# Side-chain swaps in an antibody against CpaE

The surface covered in this study belongs to the pilus assembly protein CpaE from Kouleothrix, possibly a single domain of it. It spans strands rich in charged residues, nearby loops, and helices bearing both polar and hydrophobic side chains. The binder is an antibody Fv. All structures and binding changes come from computational prediction, with nothing measured in the lab.

Target sequence: MISASLAQQLKQRGLRWQPTERDFFLMPEHNLDGQVFVVSALPALVQSFSGQQTITFHGSIEWALDYVVLSEAVWLPSEIQLRELLAATLGPDAPLRLERLSRGYRLQVAIGAEMREFEETSAEECYALALLATMPEE

Starting design: VH: QVKLVQSGAEVKKPGASVKVSCKASGYTFTDYYIAWVRQAPGQGLEWIGEIDVEHGITNYAQKFQGRATMTADTSTSTVYMELSSLRSEDTAVYYCARKEFLEIYYDVWGQGTTVTVSS VL: DIQMTQSPSSLSASVGDRVTITCQASQDIRDRLNWYQQKPGKAPKLLIYYADTLQSGVPSRFSGSGSGTDYTFTISSLQPEDIATYYCQQRFLNRTTFGGGTKVEIK

Numbering is sequential along each chain, and antibody residues are marked VH or VL. At the start, VH lies against the target's strands and an adjoining loop, while VL reaches both strands and helices. Each trial makes one swap in the running best and is compared with it.

## Trial 1: VH E100Y

Does VH E100Y cost anything in binding to the target? Yes, the predicted loss is large.

VH E100, in CDR-H3, forms a salt bridge with target R103. With tyrosine, no reliable bound arrangement emerges. The lost charge, the added bulk or a disturbed loop could each be responsible. The starting design remains the running best.

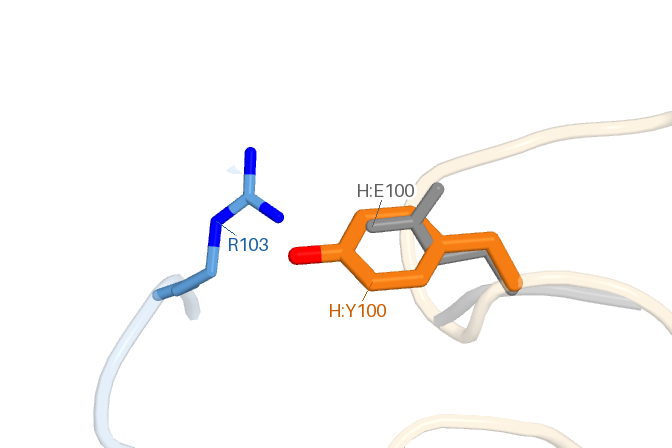
VH E100Y is overlaid on the earlier pose near target R103, with the old side chain gray, the new one orange and target residues blue. Each close-up shows one of several predicted models, with close polar atoms joined by dashes; some don't hold up in repeat predictions, and the text doesn't count them.

## Trial 2: VH F29D

How would you characterise the impact of VH F29D on the bound state? The bound state is predicted to be stabilised.

Neither side chain at this CDR-H1 position makes lasting contact with the target, so the effect is probably indirect, perhaps through loop shape. VH D31 replaces VH D52 as the salt-bridge partner of target R106. VH Y33 gains a hydrogen bond to target E117, which also comes close to the like-charged VH D52. VL F92 leaves target Q9.

The bridge from VH E100 to target R103 disappears too, so its loss alone is unlikely to explain trial 1. VH F29D is carried forward.

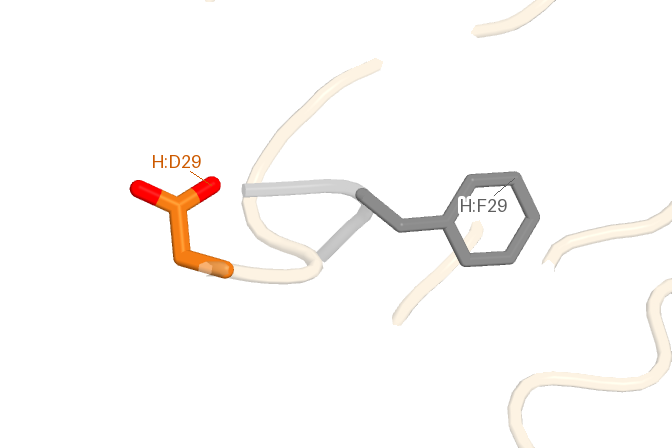
VH F29D is shown with the old binder overlaid on the new pose and no target residue near enough to draw.

## Trial 3: VH L102S

What would you predict VH L102S does to target engagement? Engagement is probably much weaker.

VH L102, in CDR-H3, rests against target R103, E119 and E120, and makes a backbone hydrogen bond to target E119. The serine variant has no trustworthy pose. Charged residues have nonpolar stems, and serine is probably too small and polar to cover them as leucine does. Leucine stays.

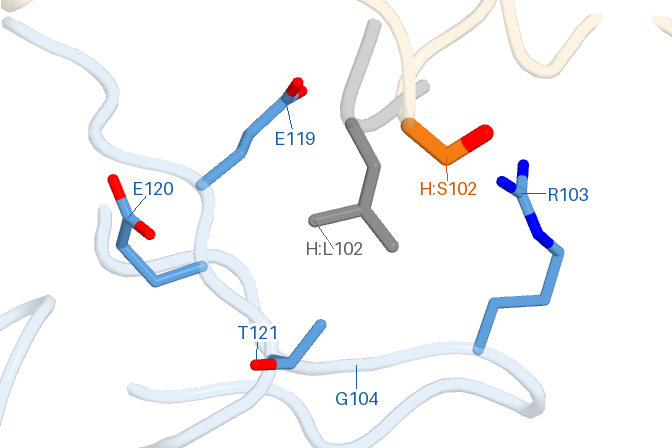
VH L102S is overlaid on the earlier pose beside target R103, E119 and E120.

## Trial 4: VH H55K

True or false: does VH H55K make the antibody a weaker binder? False; its predicted binding hardly shifts.

VH H55, in CDR-H2, only grazes target E99, R106, Q108 and E117. Lysine forms a salt bridge with target E99 and leans on target Q108, but also approaches the positive target R106. Attraction and repulsion may cancel. The running best is unchanged.

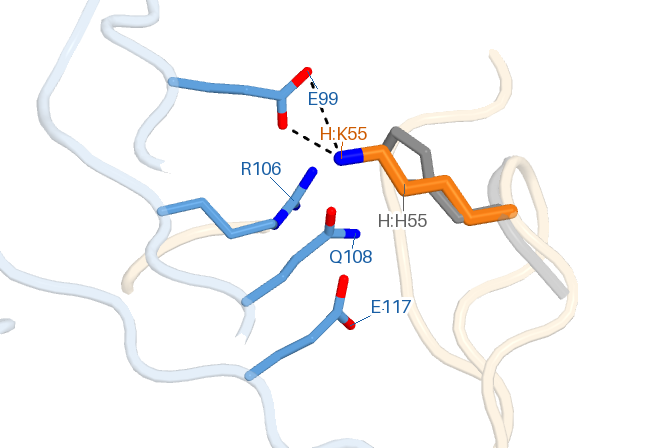
VH H55K is shown with target E99, R106, Q108 and E117.

## Trial 5: VH L102M

Could VH L102M cost the binder some of its grip? No, the modelled grip stays about as before.

Methionine preserves leucine's contacts in CDR-H3, including the backbone hydrogen bond, and also reaches target G104 and T121. Together with the serine result, this suggests that a sizeable nonpolar side chain matters here, while extra reach adds little. The swap is not kept.

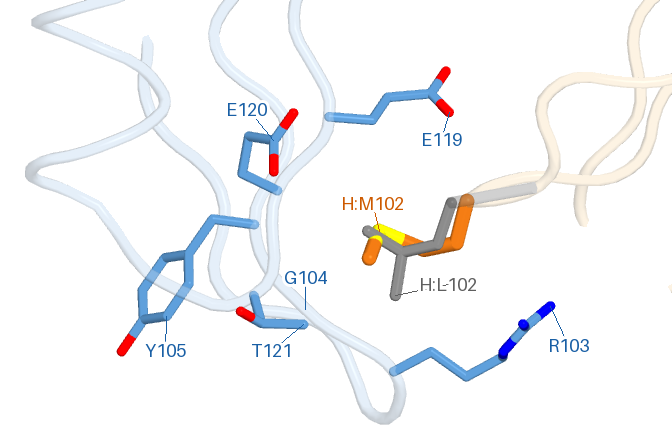
VH L102M is shown among target R103, G104, E119, E120 and T121.

## Trial 6: VL R30W

Would VL R30W leave the antibody binding any differently from the running best? Yes, it is predicted to bind more weakly.

VL R30, in CDR-L1, hydrogen-bonds to target S3, lies against target L6 and Q9, and forms a salt bridge with target E125. Tryptophan covers target S5, L6 and Q9 and hydrogen-bonds to the last, but gives up the links to target S3 and E125. VL D28 also loses its hold on target Q9, suggesting that the bulky ring displaces the loop. The swap is dropped.

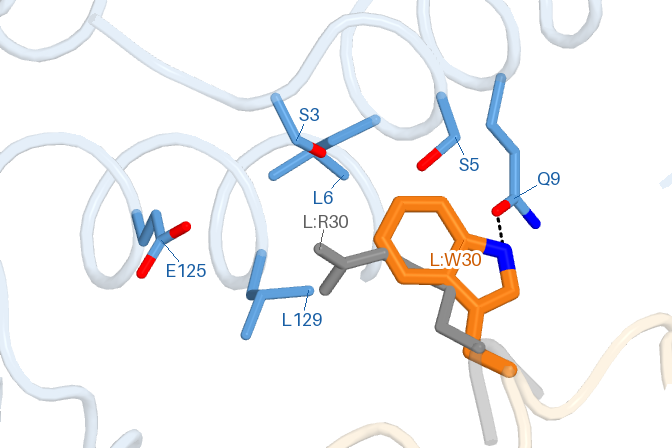
VL R30W is shown with target S3, S5, L6, Q9 and E125.

## Trial 7: VL F92I

Is there a binding cost to VL F92I? Yes, some binding is lost in the prediction.

VL F92, in CDR-L3, sits against the helical target residues L129 and L132. Isoleucine is also hydrophobic but makes no stable contact, probably because it lacks the ring's reach. Nearby, VL R30 loses its links to target S3 and E125. New contacts from VL to target S5 and E137 apparently fail to compensate. Phenylalanine stays.

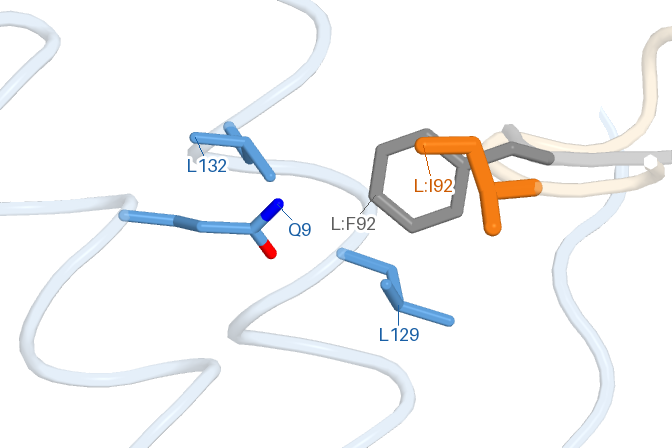
VL F92I is shown with target Q9, L129 and L132.

## Trial 8: VL R30Q

What impact does VL R30Q have on the bound state? In the model, it stabilises it.

Glutamine gives up arginine's links to target S3 and E125 but keeps touching target L6. It hydrogen-bonds to target Q9 and to both the backbone and side chain of target S5. VL F92 also regains contact with target Q9.

An amide can donate and accept hydrogen bonds, which seems to suit this polar stretch of helix. Since the salt bridge proves dispensable, its loss alone cannot account for tryptophan's result. VL R30Q joins VH F29D in the running best.

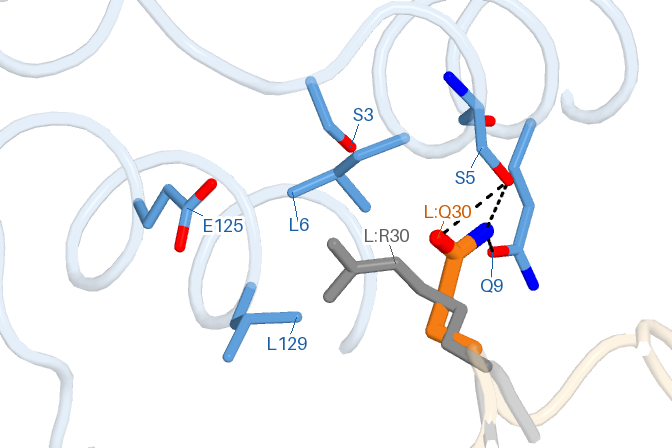
VL R30Q is shown with target S3, S5, L6, Q9 and E125.

## Trial 9: VL R95Q

What consequence would you expect from VL R95Q? There is probably no real change in target engagement.

VL R95, in CDR-L3, forms a salt bridge with target E114 but sits near the like-charged target R116. Glutamine merely brushes target R116. It removes an attraction along with a repulsion, which may explain the even result. Arginine stays.

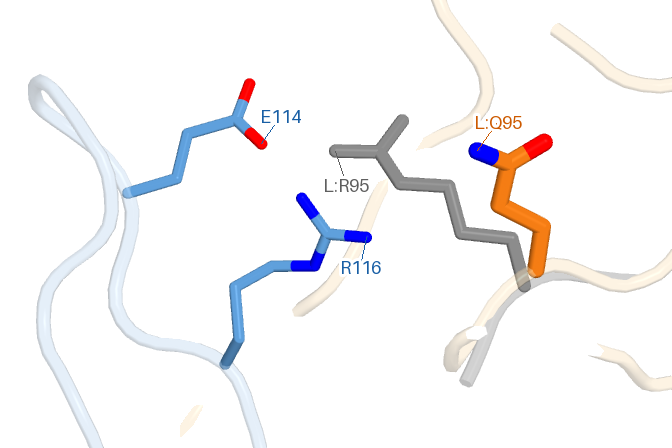
VL R95Q is shown with target E114 and R116.

## Trial 10: VL L93D

Is it true or false that VL L93D weakens binding? True, and the predicted weakening is large.

VL L93, in CDR-L3, nestles against target L129 and L132 while making a backbone hydrogen bond to target R116. Aspartate abandons those leucines, lies against target R116 and F118, and forms a salt bridge with the arginine. Farther off, target R106 switches from VH D31 back to VH D52. The new bridge seems a poor substitute for hydrophobic packing, and the swap is discarded.

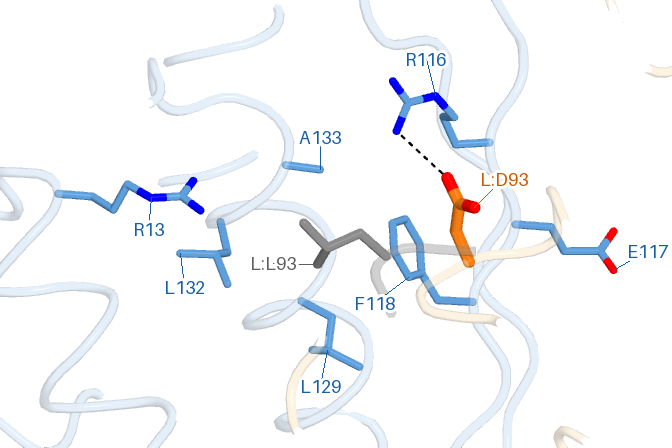
VL L93D is shown with target R116, F118, L129 and L132.

## Trial 11: VL Q55E

Could VL Q55E loosen the binder's grip? No, the computed grip is much the same.

This CDR-L2 position has no persistent target contact as either glutamine or glutamate, so the added charge appears to have nothing to act on. The running best stands.

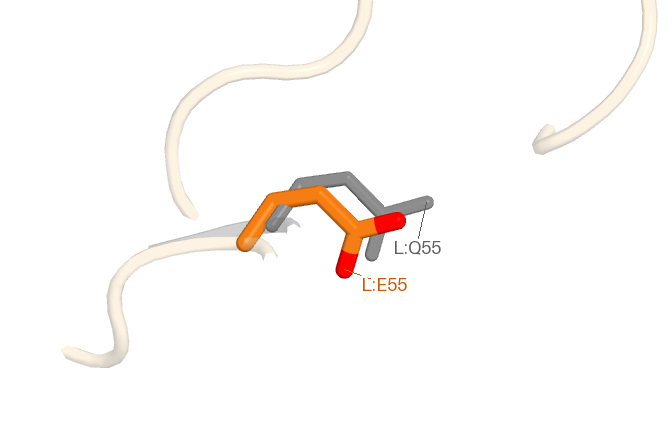
VL Q55E is shown with no target residue near enough to draw.

## Trial 12: VL L93R

Would VL L93R bind any differently from the running best? Yes, far more weakly, according to the prediction.

Replacing the CDR-L3 leucine that meets target L129 and L132 leaves no dependable pose, so no new contacts can be read. Both a negative and a positive residue fare badly here, suggesting that this hydrophobic patch resists charge of either sign. Leucine stays.

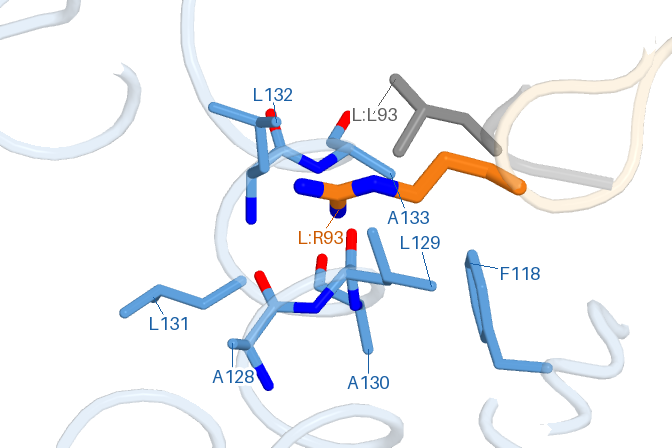
VL L93R is overlaid on the earlier pose near target F118, L129, L132 and A133.

## Trial 13: VL F92Y

Does VL F92Y cost any binding? Yes, binding is predicted to fall.

Tyrosine keeps phenylalanine's contacts with target Q9, L129 and L132, and adds a hydrogen bond to target Q9. However, VL D28 no longer lies against target Q9, and VL Q30 slips off target L6. The hydroxyl may nudge CDR-L1 out of place. With the isoleucine result, this points to a site that prefers a plain aromatic ring. The swap is not kept.

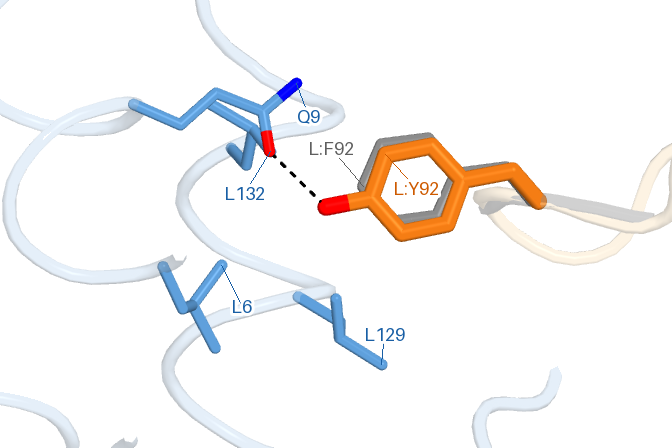
VL F92Y is shown with target L6, Q9, L129 and L132.

## Trial 14: VH E103D

How would you describe the impact of VH E103D on the bound state? The modelled bound state is about as stable as before.

VH E103, in CDR-H3, forms a salt bridge with target R103. The shorter aspartate only skims that arginine. The bridge thus seems to contribute little, perhaps because water competes for both charges. Glutamate stays.

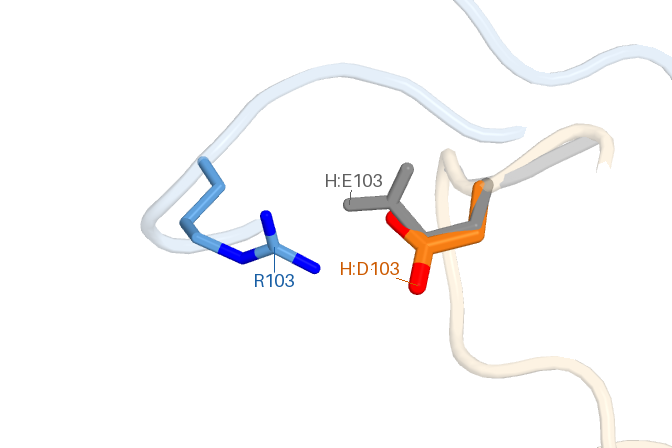
VH E103D is shown with target R103.

## Trial 15: VL Q30L

What do you predict VL Q30L does to target engagement? Engagement is probably weaker.

Leucine touches target S5, L6 and Q9 from CDR-L1 but cannot make glutamine's side-chain hydrogen bonds. VL L93 also loses contact with target L132. Across the residues tried here, the helix seems to favor a moderately sized polar side chain over a bulky or purely nonpolar one. Glutamine stays.

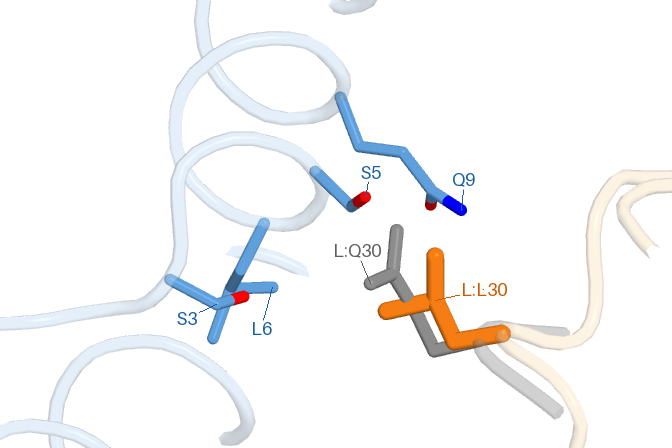
VL Q30L is shown with target S3, S5, L6 and Q9.

## Trial 16: VL N94D

True or false: does VL N94D weaken the binder? False; predicted binding scarcely moves.

VL N94, in CDR-L3, hydrogen-bonds to target R116 and to the backbone of target E117. Aspartate instead forms a salt bridge with target R116 and rests against it and target F118, while VL L93 loses its backbone hydrogen bond to that arginine. The exchange appears roughly even, so asparagine stays.

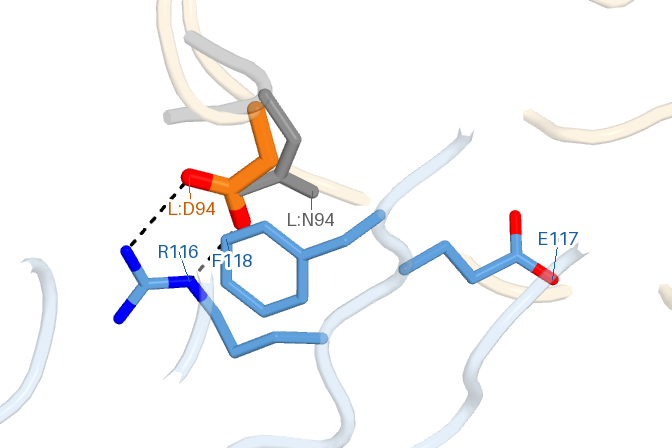
VL N94D is shown with target R116, E117 and F118.

## The resulting design

The overall best carries VH F29D+VL R30Q. It is predicted to bind far better than the starting design, with moderate confidence in the modelled interface.

Final sequence: VH: QVKLVQSGAEVKKPGASVKVSCKASGYTDTDYYIAWVRQAPGQGLEWIGEIDVEHGITNYAQKFQGRATMTADTSTSTVYMELSSLRSEDTAVYYCARKEFLEIYYDVWGQGTTVTVSS VL: DIQMTQSPSSLSASVGDRVTITCQASQDIQDRLNWYQQKPGKAPKLLIYYADTLQSGVPSRFSGSGSGTDYTFTISSLQPEDIATYYCQQRFLNRTTFGGGTKVEIK

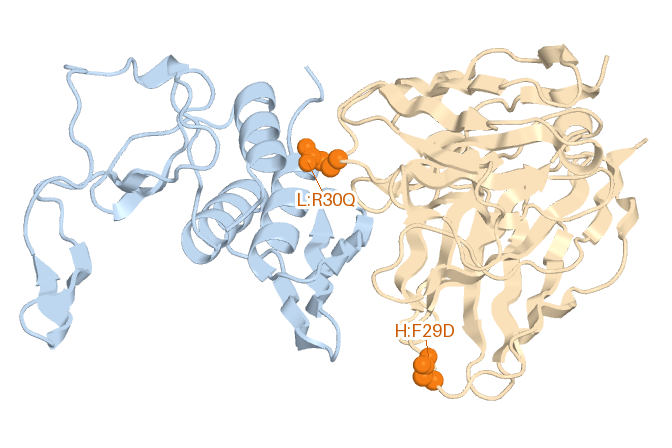
The final complex shows the target in pale blue, the binder in pale orange and the side chains that differ from the start as orange spheres.

## What this target wants from a binder

The predictions favor hydrophobic anchors on both chains. Phenylalanine at VL 92 and leucine at VL 93 cover target L129 and L132. Leucine or methionine at VH 102 lies along target R103, E119 and E120, beside the broadly contacting but untested VH F101. Glutamine at VL 30 supplies hydrogen bonds to target S5 and Q9, and aspartate at VH 29 appears to help indirectly.

Charge pairing is a less dependable guide: swaps that add or remove salt bridges at VH 55, VH 103, VL 94 and VL 95 leave predicted binding about level. The predictions argue against charge at VL 93, serine at VH 102, tyrosine at VH 100, isoleucine or tyrosine at VL 92, and tryptophan or leucine at VL 30.